The binder covered a patch of a bacterial RNase H type-1 domain-containing protein where a β-strand runs beside helices and loops, mixing hydrophobic side chains, charged ones and exposed backbone. The binder was a 126-residue nanobody, numbered here sequentially along its chain. All structures and binding effects were predictions from computer-generated interfaces, and none was measured.

Target sequence: MAGDPGREWLLMVDGAARGNPGEAGCGAVICNETGAVAEEVCHYLGRATNNVAEYEALLVGLEGVLRLGGRRLRIQSDSELLVRQLTGQYRVRDEKLKKLYGKAVSLLRRLDAYRIIHVPREQNRMADRLANRAIDSALKKRAPQRES

Starting nanobody: QVQLVESGGGLVQAGGSLRLSCAASGRTSGINTMGWFRQAQGKEREFVATIIRVYGSTYYTNSVKGRFTISRDDATNTVYLQMNSLKPEDTAIYYCAAAAPGVVNVKGGEDYYAYWGQGTQVTVSS

This is the structural model for those sequences.
């Protein structure tokens, strides 16, 4: 039995929403093939559902990986729905999610190989913090400081 | 844990057709990528076609586009390669391959495939 056919990059993604829908953000942590963090990405999404935020996190993460030259990728998410839809276990029925799914597939097809796995929330804390930081930063900019 | 058995090879005249089959058995749950490779005598094994179950997507090497069609029957865990308009340069041993469970191998080389059949000979006479 041969060993692994090369080193893979790691992408951890998480979406956050304050309400469903609510103020939302996404975060991604990109680790190169040596395991070092190559990039952290976060974006404020405005109002979105939890599932939309999870997909947006995947999209920004994939765009970053491809820009940085990653070709073999392990993707980690704590979203059961996202993982099951992208592995073909669940159909994508929501029309908005279908559009995001199609974009994700388009990006995934540019890789050489990938796998997507579900991880417990405790193993996804960096991406979660990025997603929440994006929300907090956006809300702070819109709310002028009033109190002491 | 996964066994792949090819069938359908043989001798055919140029311009003819053959359909190869690859039956997968064992622990096939989670296998998304299956494909076909071929090796002509004296040459390195080369990619022919792949099918990715989760997307329903197929990909072909340029020399077979429009002539070969890969398909999959999930009920029988069988992958097919329909080969039309065969040419003498298609002569080779054809191997079925599958990536490890959970792996989607899009453009990766043969080292991204974990399971291989023993091959079936296709000979195209001129």
């Amino acid at each position: 039995m041969a060993g692994d056919p090369g080193r893979e990059w790691l992408l951890m993604v998480d979406g956050a929403a304050r309400g469903n829908p609510g103020e939302a953000g996404c975060g991604a942590v990109i680790c190169n093939e040596t395991g070092a963090v190559a990039e952290e990405v976060c974006h404020y999404l405005g109002r979105a559902t939890n599932n939309v935020a999870e997909y947006e996190a995947l999209l920004v993460g994939l765009e970053g990986v491809l820009r940085l030259g990653g070709r073999r990728l392990r993707i980690q998410s704590d979203s059961e729905l996202l993982v099951r839809q992208l592995t073909g276990q669940y159909r994508v029925r929501d029309e908005k999610l279908k559009k995001l799914y199609g974009k994700a597939v388009s990006l995934l097809r540019r890789l050489d190989a990938y796998r997507i796995i579900h991880v417990p929330r405790e193993q996804n804390r960096m991406a979660d913090r990025l997603a929440n930081r994006a929300i907090d930063s956006a809300l702070k900019k819109r709310a002028p400081q009033r109190e002491s | 844990q996964v066994q792949l058995v090819e069938s359908g090879g043989g001798l055919v005249q140029a311009g003819g057709s053959l359909r190869l089959s690859c039956a997968a058995s064992g622990r096939t749950s989670g296998i998304n990528t299956m494909g076909w490779f071929r090796q002509a005598q004296g040459k390195e094994r080369e990619f022919v076609a792949t099918i990715i179950r989760v997307y329903g997507s197929t990909y072909y090497t340029n020399s077979v586009k429009g002539r070969f069609t890969i398909s999959r029957d999930d009920a029988t865990n069988t992958v097919y390669l329909q080969m039309n308009s065969l040419k003498p340069e298609d002569t080779a041993i054809y191997y079925c391959a599958a990536a490890a469970p959970g792996v989607v191998n899009v453009k990766g080389g043969e080292d991204y495939y974990a399971y291989w059949g023993q091959g079936t000979q296709v000979t195209v006479s001129s």

At the start, the nanobody's CDR3 loop lay along target residues D112 to R115, while CDR2 reached T87, V105 and Y114. Each candidate was made from the best design so far, called the parent, and compared with it.

## Candidate 1: positions 55 and 112

The substitutions were Y to R at position 55 (CDR2) and Y to K at position 112 (CDR3). Y55 had rested against target V105 and Y114, hydrogen bonding to the latter, and Y112 against target P5, R72 and A113. With both in place, the binder was predicted to underperform the parent by far. No reliable binding pose emerged. Flexible cations probably replaced the rings poorly, though their effects could not be separated.

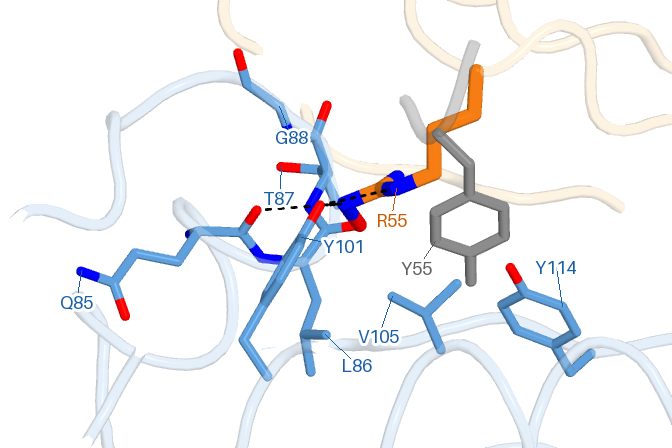
Y to R at position 55 near target T87, V105 and Y114, with the old side chain gray, the new one orange and target residues blue. Throughout, dashed lines are the polar contacts of just the one model drawn; some don't hold up in repeat predictions, and the text doesn't count them.

## Candidate 2: position 112

Y to R at position 112 replaced only the ring lying against target P5, R72 and A113. In the model, it appeared to impair binding. The pose was again uncertain, but losing a flat surface and placing a positive charge near target R72 were plausible causes.

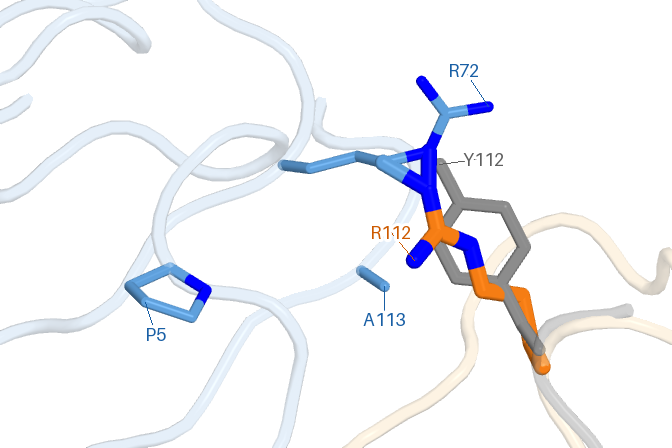
Y to R at position 112, with target P5, R72 and A113.

## Candidate 3: positions 30, 102 and 110

This candidate combined G to S at position 30 (CDR1) with G to D at position 102 and E to G at position 110 (both CDR3). Only G102 had touched the target with any regularity, grazing Y114, R115 and I116. Predicted affinity improved, and this became the parent. D102 brushed target R115, I116 and I117, while S30 and G110 made no lasting contact. An acid near R115 may have helped, but no substitution was tested alone.

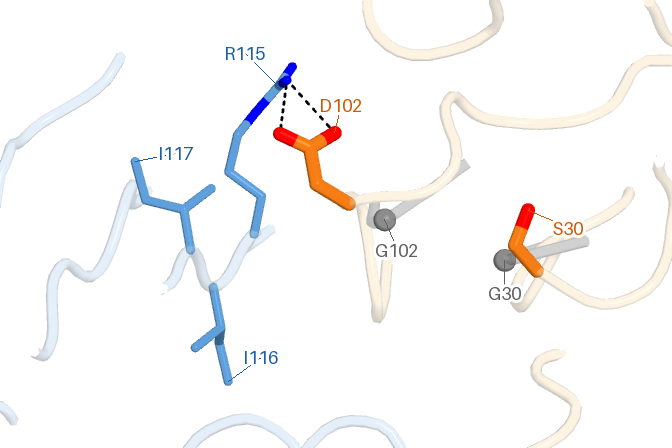
G to D at position 102 and G to S at position 30, with target R115, I116 and I117.

## Candidate 4: positions 102, 103 and 106

CDR3 received D to H at position 102, V to I at position 103 and V to A at position 106. D102 had skimmed target R115 to I117, V103 had leaned on R115, and V106 had only grazed D112 and A113. Computed binding trailed the parent's by a wide margin. I103 kept the R115 contact, H102 drifted toward target T87 and Q89, and A106 made only glancing contacts. A displaced residue 102 or a smaller residue 106 could have been responsible.

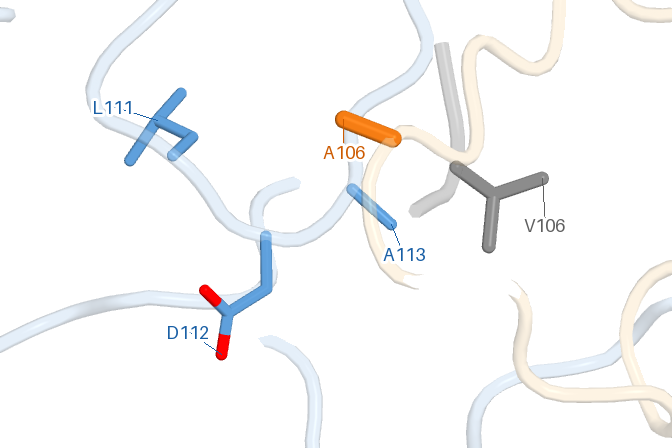
V to A at position 106, with target L111, D112 and A113.

## Candidate 5: positions 57 and 106

S to M at position 57 (CDR2) came with V to F at position 106. The serine had just reached target R109, and the valine D112 and A113. The prediction flagged a possible affinity gain, and both were carried forward. M57 settled against target R109, while F106 met L108, R109, D112 and Y114 and formed a backbone hydrogen bond with D112. The larger side chains probably buried more surface, since even arginine offers a nonpolar stalk, but the credit was shared.

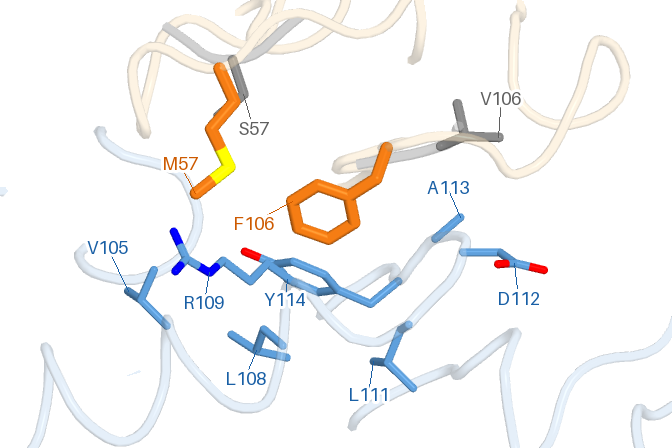
V to F at position 106 and S to M at position 57, with target L108, R109, D112 and Y114.

## Candidate 6: position 111

D to E at position 111 lengthened a CDR3 acid that formed a salt bridge with target R72. With it, the binder was expected to roughly match the parent, which was kept. E111 preserved the bridge and added a backbone hydrogen bond with target G3. Either acid apparently served.

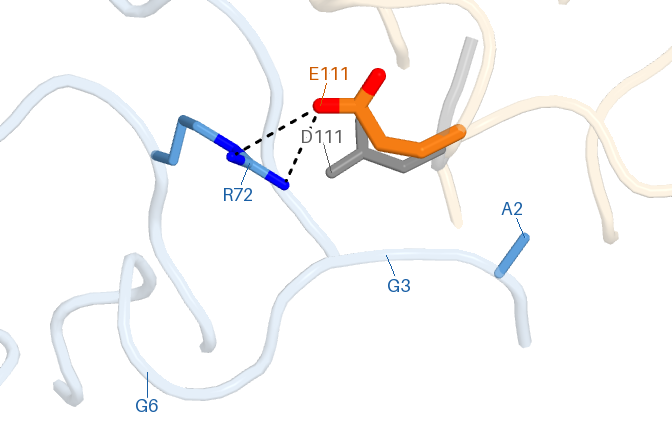
D to E at position 111, with target G3 and R72.

## Candidate 7: positions 105 and 106

The substitutions were N to R at position 105 and F to L at position 106. N105 had lain against target A113, and F106 among L108, R109, D112 and Y114. The modelled pair appeared to impair binding severely. The complex could not be placed reliably, so contacts offered no explanation.

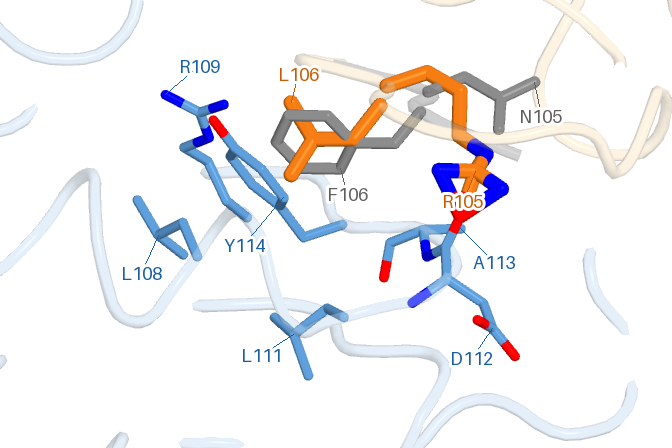
F to L at position 106 and N to R at position 105, with target L108, R109, A113 and Y114.

## Candidate 8: position 106

F to L at position 106 was then made alone, removing the ring from among target L108, R109, D112 and Y114. Predicted affinity was greatly diminished. Leucine kept most of those neighbours and the backbone hydrogen bond, but touched target L111 instead of L108. Hydrophobicity alone seemed insufficient, and the ring's reach and flat shape probably mattered. This substitution could also have accounted for the previous result.

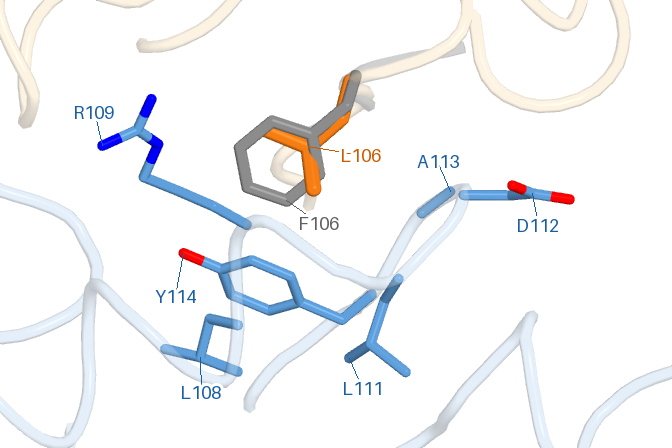
F to L at position 106, with target L108, R109, L111 and Y114.

## Candidate 9: position 54

V to I at position 54 enlarged a CDR2 side chain that touched target T87 and G88. Modelled binding surpassed the parent's, and the isoleucine was adopted. It held both contacts and reached target L86, suggesting that its extra carbon filled spare room.

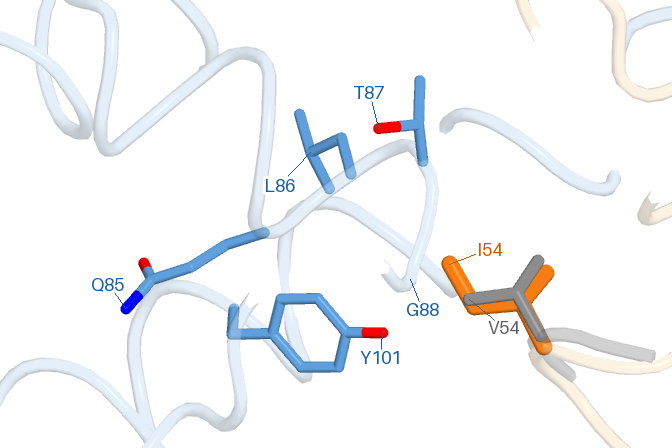
V to I at position 54, with target L86, T87 and G88.

## Candidate 10: position 55

Y to S at position 55 removed the ring that met target V105 and hydrogen bonded to Y114. The computation flagged a possible large affinity loss. Serine made no sustained contact, I54 lost target L86 and T87, and binder G108 lost its hydrogen bond to R72. The tyrosine therefore seemed to steady the wider interface, which a hydroxyl on a short side chain could not do.

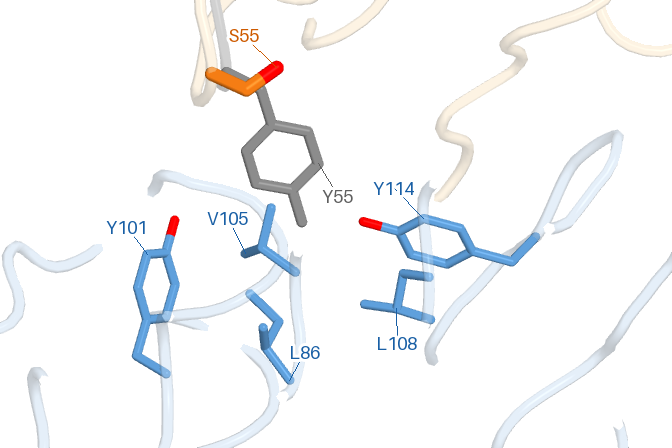
Y to S at position 55, with target L86, V105 and Y114.

## Candidate 11: position 109

G to L at position 109 added a side chain where CDR3 had no persistent target contact. With leucine there, the binder was predicted to outperform the parent, and it replaced it. L109 lay against target R72 and D112, although neighbouring G108 gave up its backbone hydrogen bonds to both. Covering the nonpolar parts of these charged residues apparently outweighed that loss.

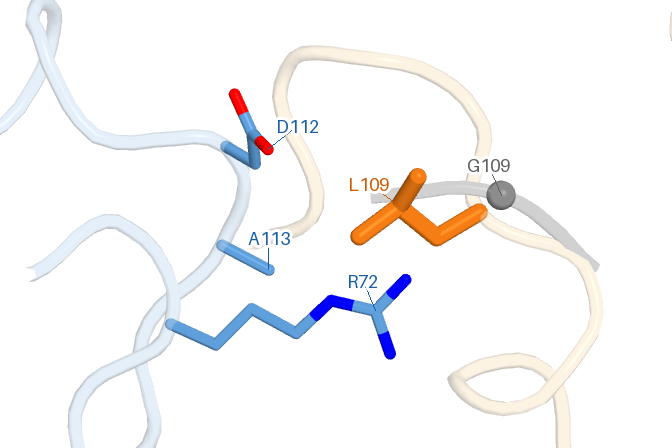
G to L at position 109, with target R72, D112 and A113.

## Candidate 12: position 102

D to S at position 102 removed an acid that by now formed a salt bridge with target R115, shared a backbone hydrogen bond with I116 and touched I117. The model suggested that binding was essentially unaffected, and the parent stayed. Serine retained only the backbone bond, so the charge seemed dispensable.

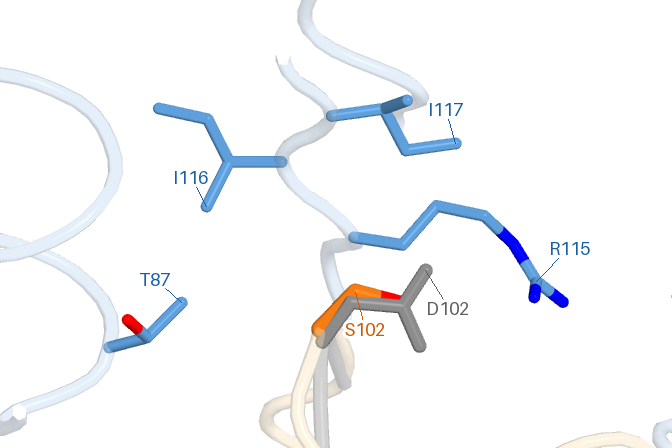
D to S at position 102, with target R115, I116 and I117.

## Candidate 13: positions 103 and 105

V to S at position 103 and N to K at position 105 replaced residues resting on target R115 and A113, respectively. Predicted affinity fell far below the parent's. Both new side chains merely skimmed the target, and Y55 lost its packing with target Y114, although binder K107 gained a salt bridge with D112. CDR3 probably sat less snugly along the strand, through either substitution or both.

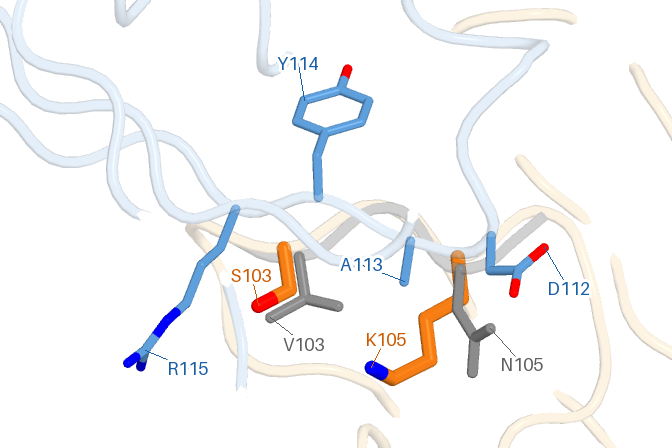
N to K at position 105 and V to S at position 103, with target A113, Y114 and R115.

## Candidate 14: positions 102, 105 and 109

This candidate carried D to Y at position 102, N to V at position 105 and L to D at position 109. The old residues had engaged target R115 to I117, A113, and R72 with D112, respectively. Its computed binding trailed the parent's. Y102 left the strand for target T87, while V105 and D109 made only faint contacts. Binder D111 lost its salt bridge with R72, and Y112 lost a hydrogen bond to E8 while gaining contact with target D112. The loop seemed to have shifted, with no single cause identifiable.

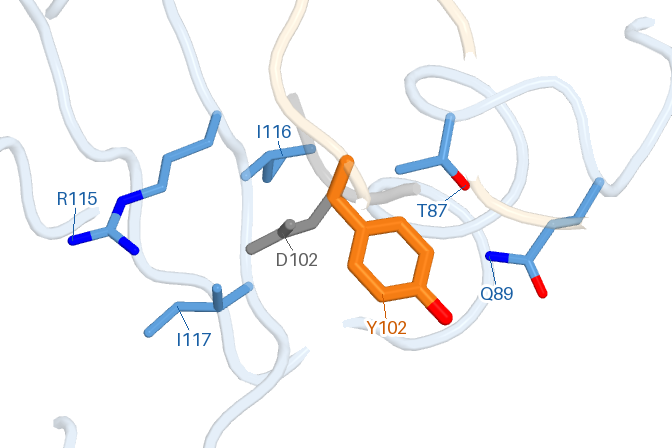
D to Y at position 102, with target T87, R115, I116 and I117.

## Candidate 15: positions 107 and 109

K to R at position 107 accompanied L to M at position 109. K107 had touched target D112 and bonded to its backbone, and L109 had covered R72 and D112. The prediction flagged little change in affinity, so the parent remained. R107 reproduced the lysine's contacts, and M109 touched only D112. Preserving each side chain's character was apparently enough.

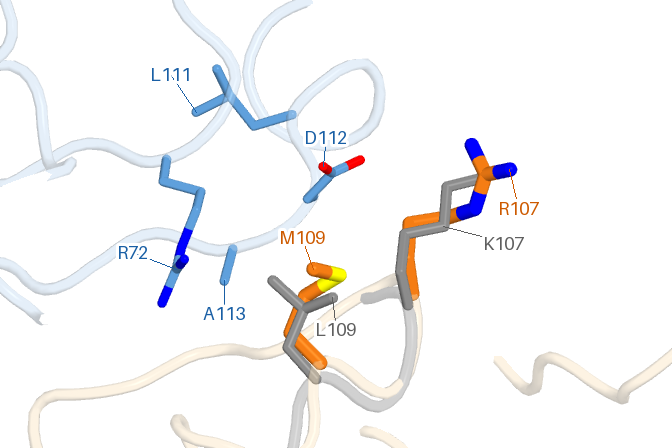
K to R at position 107 and L to M at position 109, with target R72 and D112.

## The resulting design

Candidate 11 was the best overall, with a confidently modelled interface and far better predicted binding than the start. It carried S30, I54, M57, D102, F106, L109 and G110 as its substitutions.

Final nanobody: QVQLVESGGGLVQAGGSLRLSCAASGRTSSINTMGWFRQAQGKEREFVATIIRIYGMTYYTNSVKGRFTISRDDATNTVYLQMNSLKPEDTAIYYCAAAAPDVVNFKGLGDYYAYWGQGTQVTVSS

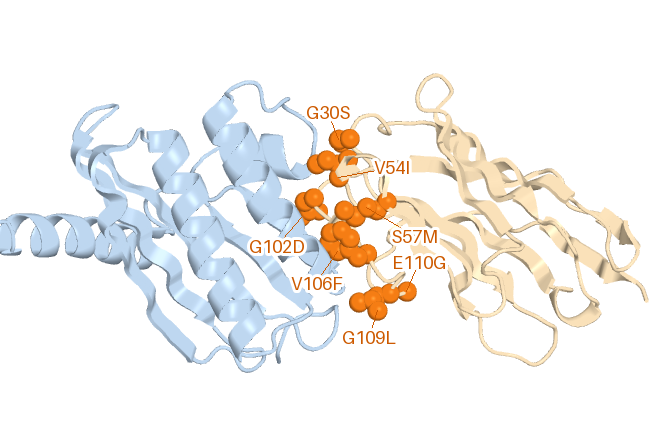
The whole final complex, with the target pale blue, the binder pale orange and side chains that differ from the start as orange spheres.

## What the target wanted

The predictions favored a CDR3 whose backbone paired with target D112, Y114 and I116, through binder positions 102, 104, 106 and 107. Around it they favored aromatic rings: Y55 against target V105 and Y114, F106 reaching L108, and Y112 over P5, R72 and A113. Nonpolar bulk suited position 54 beside target L86, position 109 beside D112, and possibly position 57 beside R109.

Charged positions were more forgiving, with D or E tolerated at 111, D or S at 102, and K or R at 107, the last tested only alongside M109. The clearest things to avoid were serine at 55, leucine at 106 and arginine at 112. Bulky rings at 102, serine at 103, replacements for N105 and an acid at 109 were also suspect, though each appeared only in combination.